A site made of exposed hydrophobic side chains mixed with polar and charged groups poses a double problem: a binder has to cover the greasy parts closely without burying a polar group that has no partner. The target here, a bacterial sulfurtransferase of the TusA family, offered that kind of surface, and the binder was a nanobody (VHH).

Target sequence: MNADKTLDCVGLYCPMPIVKTAAKIKEMKPGEVLEVVADDKGIKLDMPAWCKSTGNECLGIEESGGEYKVYVKKK

Starting nanobody: EVQLVESGGGLVQPGGSLTLSCAASGFTIEDDVLAWYRQAPGKKRELVAFIATDGAAFYMDSVKGRFTISRDNAKNSVYLQMNSLRAEDTAVYYCAADDEDTGEQSWGQGTLVTVSS

Every structure and outcome below came from computational prediction, and none was confirmed by experiment. Each step was compared with the baseline, meaning the best design up to that point, and the starting nanobody had no reliably predicted position on the target. Numbering runs sequentially along each chain rather than by an antibody scheme, and residues are the nanobody's unless assigned to the target.

## Step 1: Q105Y

Q105Y in CDR3 made predicted binding weaker. It exchanged a flexible amide for a bulky aromatic ring, but neither version could be placed on the target with confidence, so no contacts explained the loss.

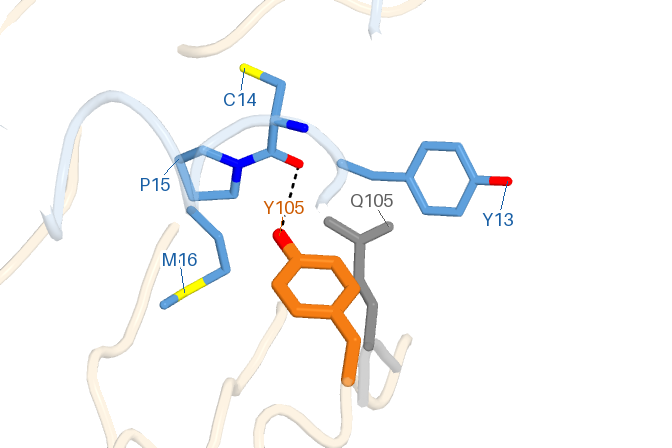
Q105Y near target Tyr13, Cys14, Pro15 and Met16, with the old side chain in gray, the new one in orange and target residues in blue. The close-ups each come from a single predicted structure, whose polar contacts are dashed; the text follows the consensus of the predictions, so the two can differ.

## Step 2: A56E+D98F

Pairing A56E in CDR2 with D98F in CDR3 left predicted affinity about the same. The variant did have describable contacts: Glu56 grazed target Thr54, and Phe98 lay against target Pro15 and Met16. A phenyl ring is a plausible partner for those nonpolar residues, yet the pair brought no net gain and was not kept.

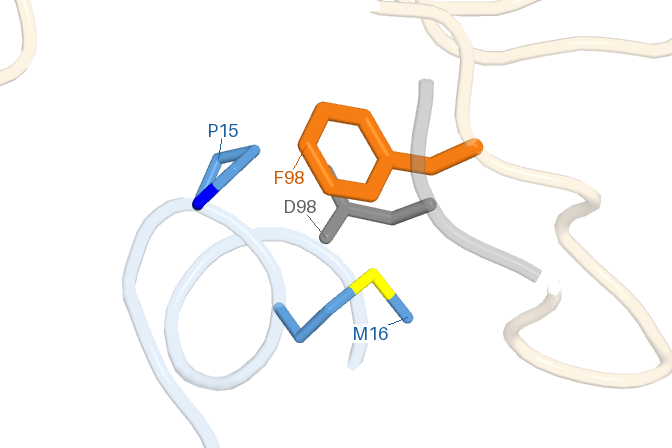
D98F beside target Pro15 and Met16.

## Step 3: V33I+D54E

V33I in CDR1 plus D54E in CDR2 gave a poorer predicted binder. Each mutation added one carbon while preserving the side chain's character. The docking remained uncertain, and the loss could not be assigned to either.

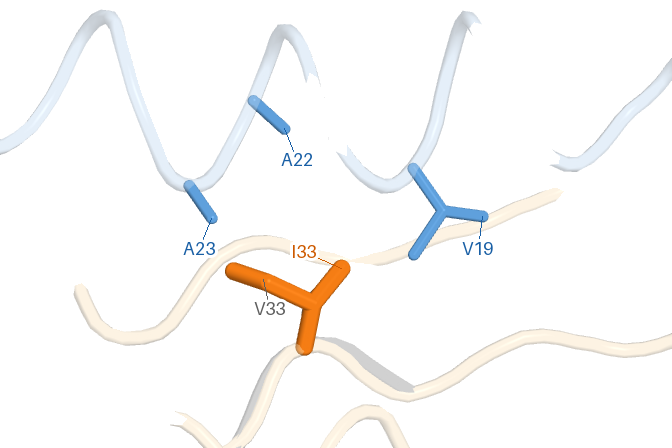
V33I with target Val19, Ala22 and Ala23, the old binder laid onto the new pose.

## Step 4: A35Y

The modelled interaction got weaker with A35Y in CDR1. Tyrosine needs much more room than alanine, so crowding was one possible cause, though there was no trustworthy pose to check that against.

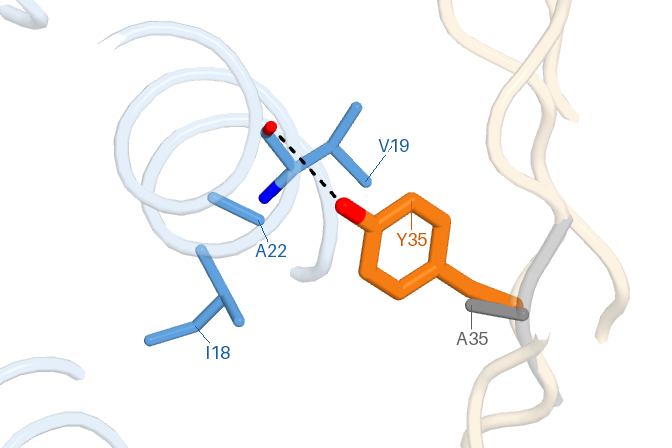
A35Y with target Ile18, Val19 and Ala22, the old binder superimposed on the new pose.

## Step 5: V33L+Y59S

With V33L in CDR1 and Y59S in CDR2, predicted affinity was lower. One mutation enlarged an aliphatic side chain, and the other replaced an aromatic one with a small alcohol. The model again settled on no binding mode, leaving the cause open.

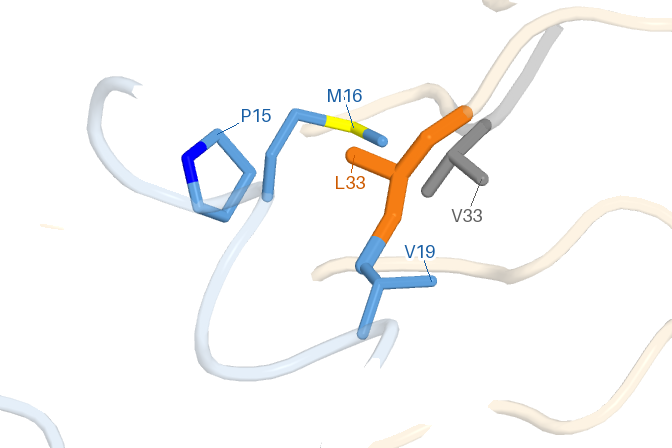
V33L near target Pro15, Met16 and Val19.

## Step 6: V33T+F50Q

V33T in CDR1 together with F50Q in CDR2 made the nanobody less likely to bind, by the model. Both put polar groups in place of hydrophobic ones. That may have removed useful nonpolar surface, but no dependable contacts supported the guess.

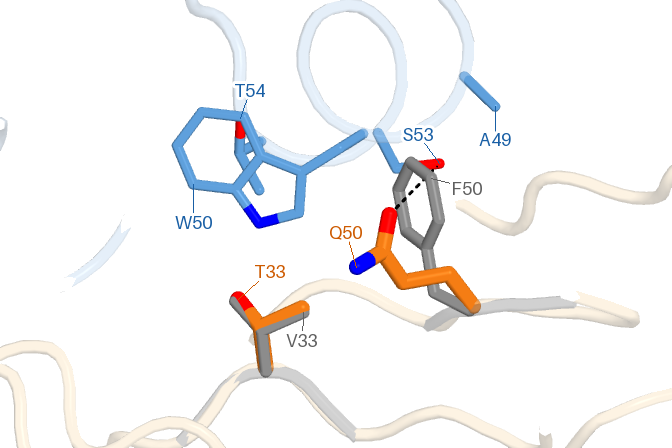
V33T+F50Q with target Ala49, Trp50, Ser53 and Thr54, the old binder laid onto the new pose.

## Step 7: D99V

Predicted binding was essentially unchanged by D99V in CDR3. Trading a negative charge for a small hydrophobic group left the nanobody's placement unresolved, and the starting sequence remained the baseline.

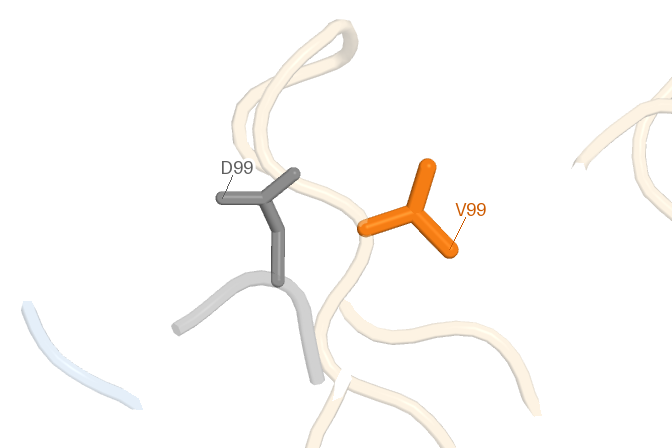
D99V with the old binder overlaid on the new pose and no target residue near enough to draw.

## Step 8: A56E+D98N

A56E in CDR2 combined with D98N in CDR3 made predicted binding stronger. Where the baseline had no defined interface, Glu56 now formed a salt bridge with target Lys26, and Asn98 rested against target Met16.

Step 2 had also contained A56E, so the two variants differed only at position 98, where asparagine did better than phenylalanine. A neutral amide is probably easier to bury beside methionine than a charged aspartate, and its modest size may have allowed a pose in which Glu56 reached the lysine. Neither mutation was tested alone, and both went into the new baseline.

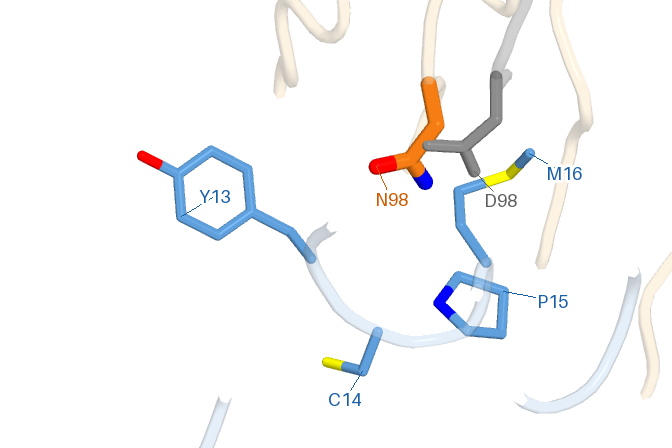
D98N beside target Tyr13, Cys14, Pro15 and Met16.

## Step 9: F50Y+A52T

Two CDR2 mutations, F50Y+A52T, produced a better predicted binder. Phe50 had contacted target Pro15, Ile18 and Val19, a hydrophobic patch where a loop runs into a helix. Tyr50 kept the proline and valine contacts but not the isoleucine. Thr52 brushed target Val19, whereas Ala52 had made no consistent contact.

The pair thus retained a ring on the patch while adding two hydroxyls and a little bulk, which may have improved the fit. The credit could not be divided, and both were carried forward.

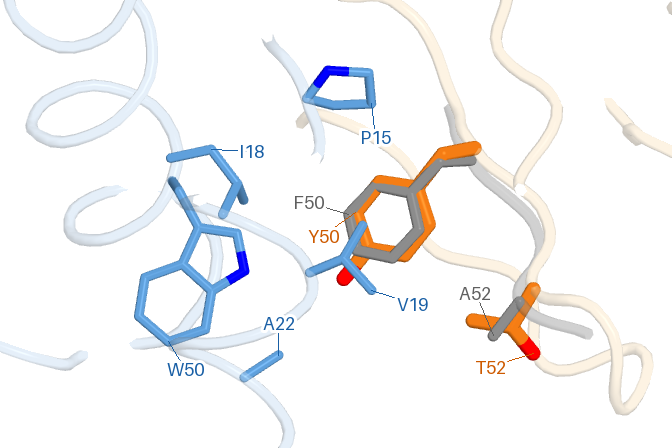
F50Y+A52T with target Pro15, Ile18, Val19, Ala22 and Trp50.

## Step 10: D31N+Y59F

Predicted affinity was higher after D31N in CDR1 and Y59F in CDR2. Position 31 had no lasting contact as either residue. Tyr59 had only skimmed target Ser53, while Phe59 made a backbone hydrogen bond to it. In the framework, Lys64 gained a hydrogen bond to the same serine, and Asp61 lost its backbone hydrogen bond there.

Since the new bond at position 59 did not involve the ring, any benefit from removing the hydroxyl was probably indirect, perhaps a small shift against the target helix. Removing the charge at position 31 could also have mattered. Both mutations joined the baseline.

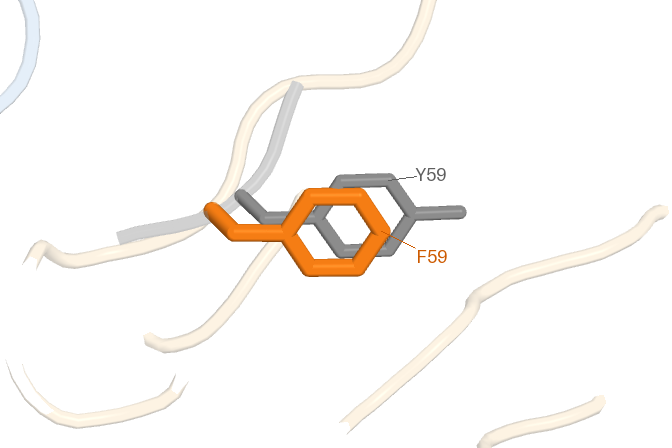
Y59F, with no target residue close enough to be drawn.

## Step 11: F58R

F58R in CDR2 made the modelled interaction far weaker. Phe58 had been seated against target Trp50, Ser53 and Thr54, whereas Arg58 made only glancing contact with the tryptophan and threonine. The hydrogen bonds from Phe59 and Lys64 to target Ser53 disappeared too.

A rigid, nonpolar ring suits a tryptophan neighbour, and here it seemed to hold the adjoining polar contacts in place as well. Flexible, charged arginine apparently could not do that job, so Phe58 stayed.

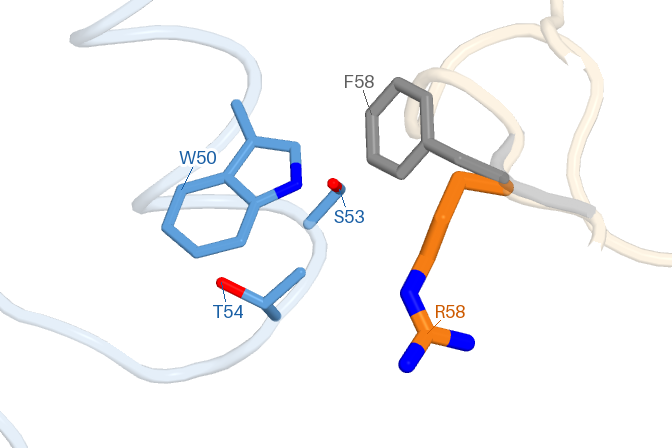
F58R against target Trp50, Ser53 and Thr54.

## Step 12: A57T

By the model, A57T in CDR2 made the nanobody more likely to bind. Neither alanine nor threonine engaged the target consistently, but framework Asp61 gained a contact with target Lys52. Threonine's branched side chain may have adjusted the local backbone, although the contacts did not establish a mechanism. The baseline took on Thr57.

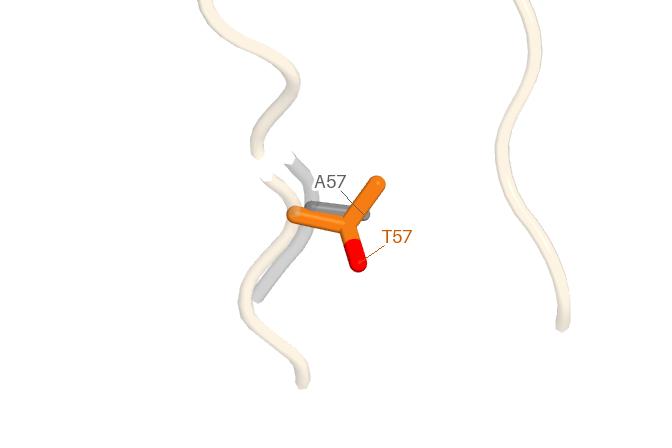
A57T, with no target residue within drawing range.

## Step 13: Y50V

Y50V in CDR2 gave a much poorer predicted binder. Tyr50 had spanned target Pro15 and Val19, but Val50 reached only the proline, and Phe58 lost its contact with target Ser53. Valine is hydrophobic but short, which suggested that this position needed reach as well as nonpolar character. The mutation was dropped.

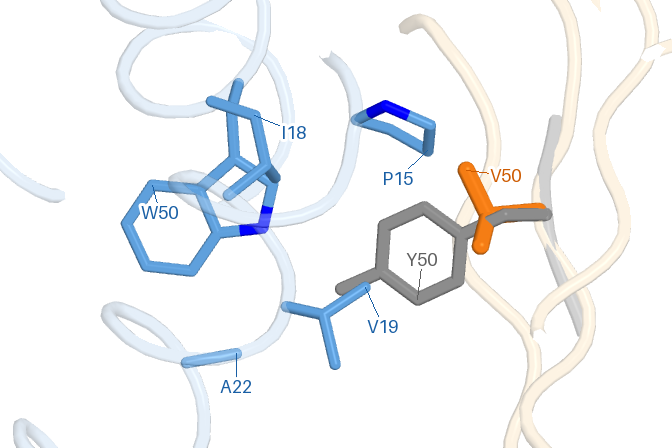
Y50V with target Pro15, Ile18, Val19, Ala22 and Trp50.

## Step 14: Y50A

Predicted affinity was far lower with Y50A at the same CDR2 position. Ala50 kept the contact with target Pro15 and lost target Val19. Phe58 left target Ser53 and picked up target Val19 and Ala22, while framework Tyr37 lost its hydrogen bond to target Asp46.

It looked as though the interface had rearranged to cover the surface vacated by the tyrosine ring. The new hydrophobic contacts did not make up for the disruption, and Tyr50 was retained.

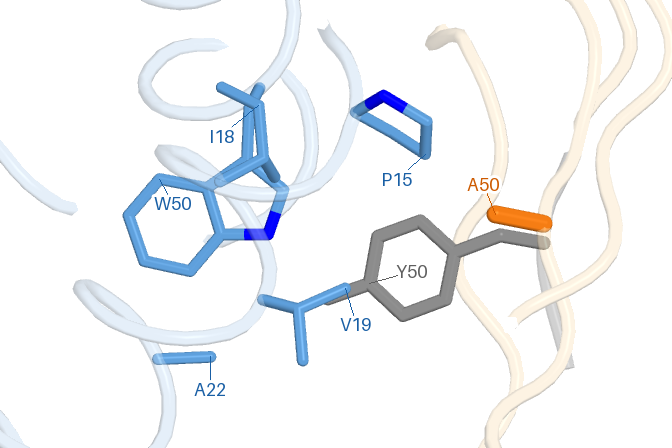
Y50A with target Pro15, Ile18, Val19, Ala22 and Trp50.

## Step 15: Y50L+G103Y

Y50L in CDR2 plus G103Y in CDR3 weakened predicted binding. Leu50 preserved the contacts with target Pro15 and Val19. Gly103 had lightly touched target Tyr13, while Tyr103 lay against target Leu12 and Lys20.

The loss was smaller than with valine or alanine at position 50, consistent with leucine's longer reach. Leucine may still have fitted less well than a flat ring, or replacing glycine may have strained CDR3. The two effects could not be separated, and neither mutation was kept.

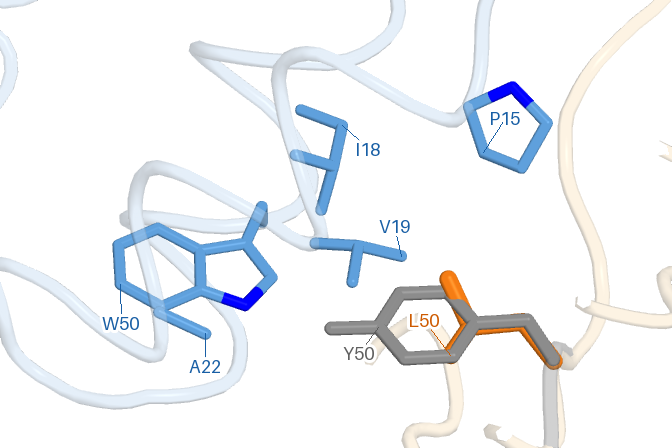
Y50L with target Pro15, Ile18, Val19, Ala22 and Trp50.

## Step 16: N98L

The modelled interaction became weaker with N98L in CDR3. Leu98 kept asparagine's contact with target Met16 and added target Tyr13, so the contacts alone did not explain the result. Taken with phenylalanine in step 2, it suggested that a compact, neutral polar group suited this spot better than a hydrophobic one. Asn98 remained.

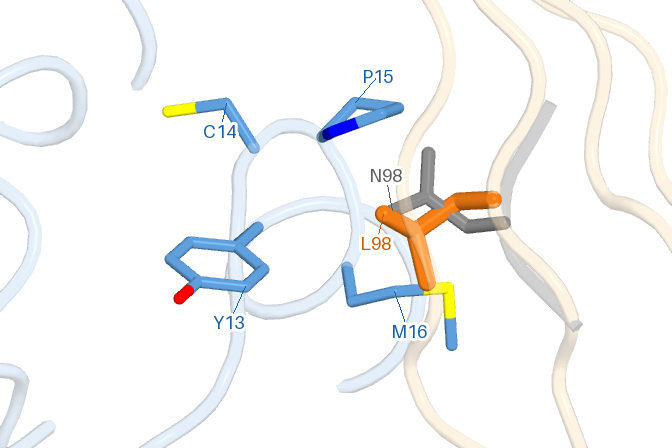
N98L beside target Tyr13, Cys14, Pro15 and Met16.

## Step 17: Y50H+T52V

Y50H+T52V, both in CDR2, left the nanobody much less likely to bind, by the model. His50 held on to target Val19 but lost target Pro15. Val52 sat more firmly against target Val19 than threonine had, and Asp61 lost its contact with target Lys52.

Histidine's smaller, more polar ring probably covered the hydrophobic patch less well, in line with the other replacements of Tyr50, though T52V may have shared the blame. The baseline was unchanged.

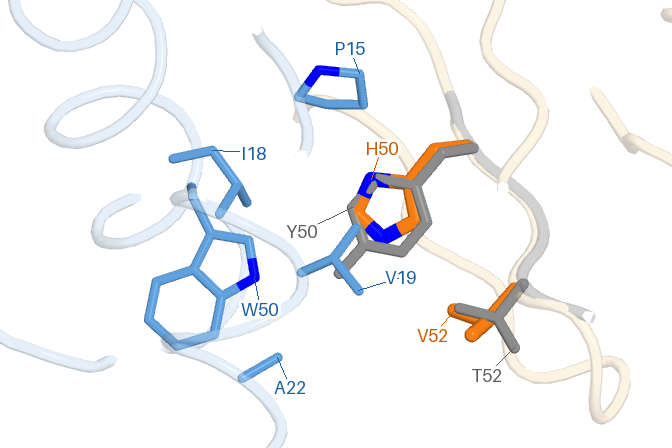
Y50H+T52V with target Pro15, Ile18, Val19, Ala22 and Trp50.

## The final design and what the target favored

The best design was the baseline reached in step 12, carrying D31N+F50Y+A52T+A56E+A57T+Y59F+D98N. It was a far better predicted binder than the starting nanobody, and its interface was modelled with confidence.

Final sequence: EVQLVESGGGLVQPGGSLTLSCAASGFTIENDVLAWYRQAPGKKRELVAYITTDGETFFMDSVKGRFTISRDNAKNSVYLQMNSLRAEDTAVYYCAANDEDTGEQSWGQGTLVTVSS

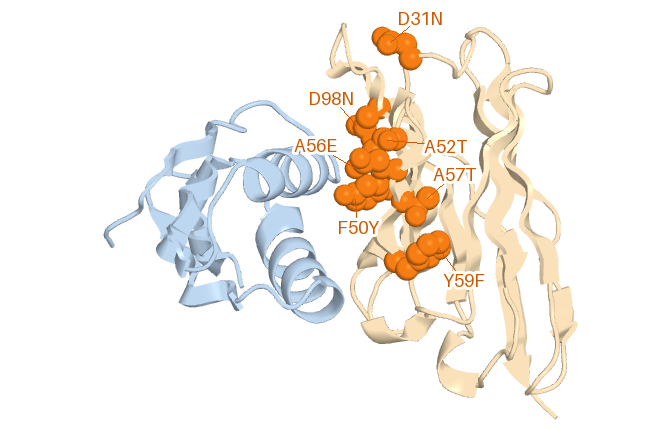
The whole final complex, with the target in pale blue, the nanobody in pale orange and side chains that differ from the start as orange spheres.

The predictions favored close nonpolar cover of target Pro15, Met16 and Val19. Position 50 did best with a large aromatic residue, tyrosine, spanning the proline and valine. Ala35 and framework Tyr37 and Leu47 also surrounded the proline, while Val33 and the neutral amide of Asn98 met the methionine. Along the same target loop, Gln105 lay against Tyr13 and hydrogen-bonded to the backbone of Cys14.

A second anchor was the aromatic ring of Phe58 on target Trp50 and Ser53, supported by hydrogen bonds to that serine from Lys64 and the backbone of Phe59. Other polar groups had complementary partners: Glu56 with target Lys26, Tyr37 with target Asp46, and Asp61 with target Lys52. Threonine was preferred to alanine at position 57 even without a steady contact of its own.

The predictions argued most strongly against small side chains at position 50 and arginine at 58. They also disfavored leucine in place of Asn98 and, in the starting background, tyrosine at 35 or 105. Extra hydrophobic contacts did not reliably help, and the model favored keeping both aromatic anchors seated with the polar contacts around them intact.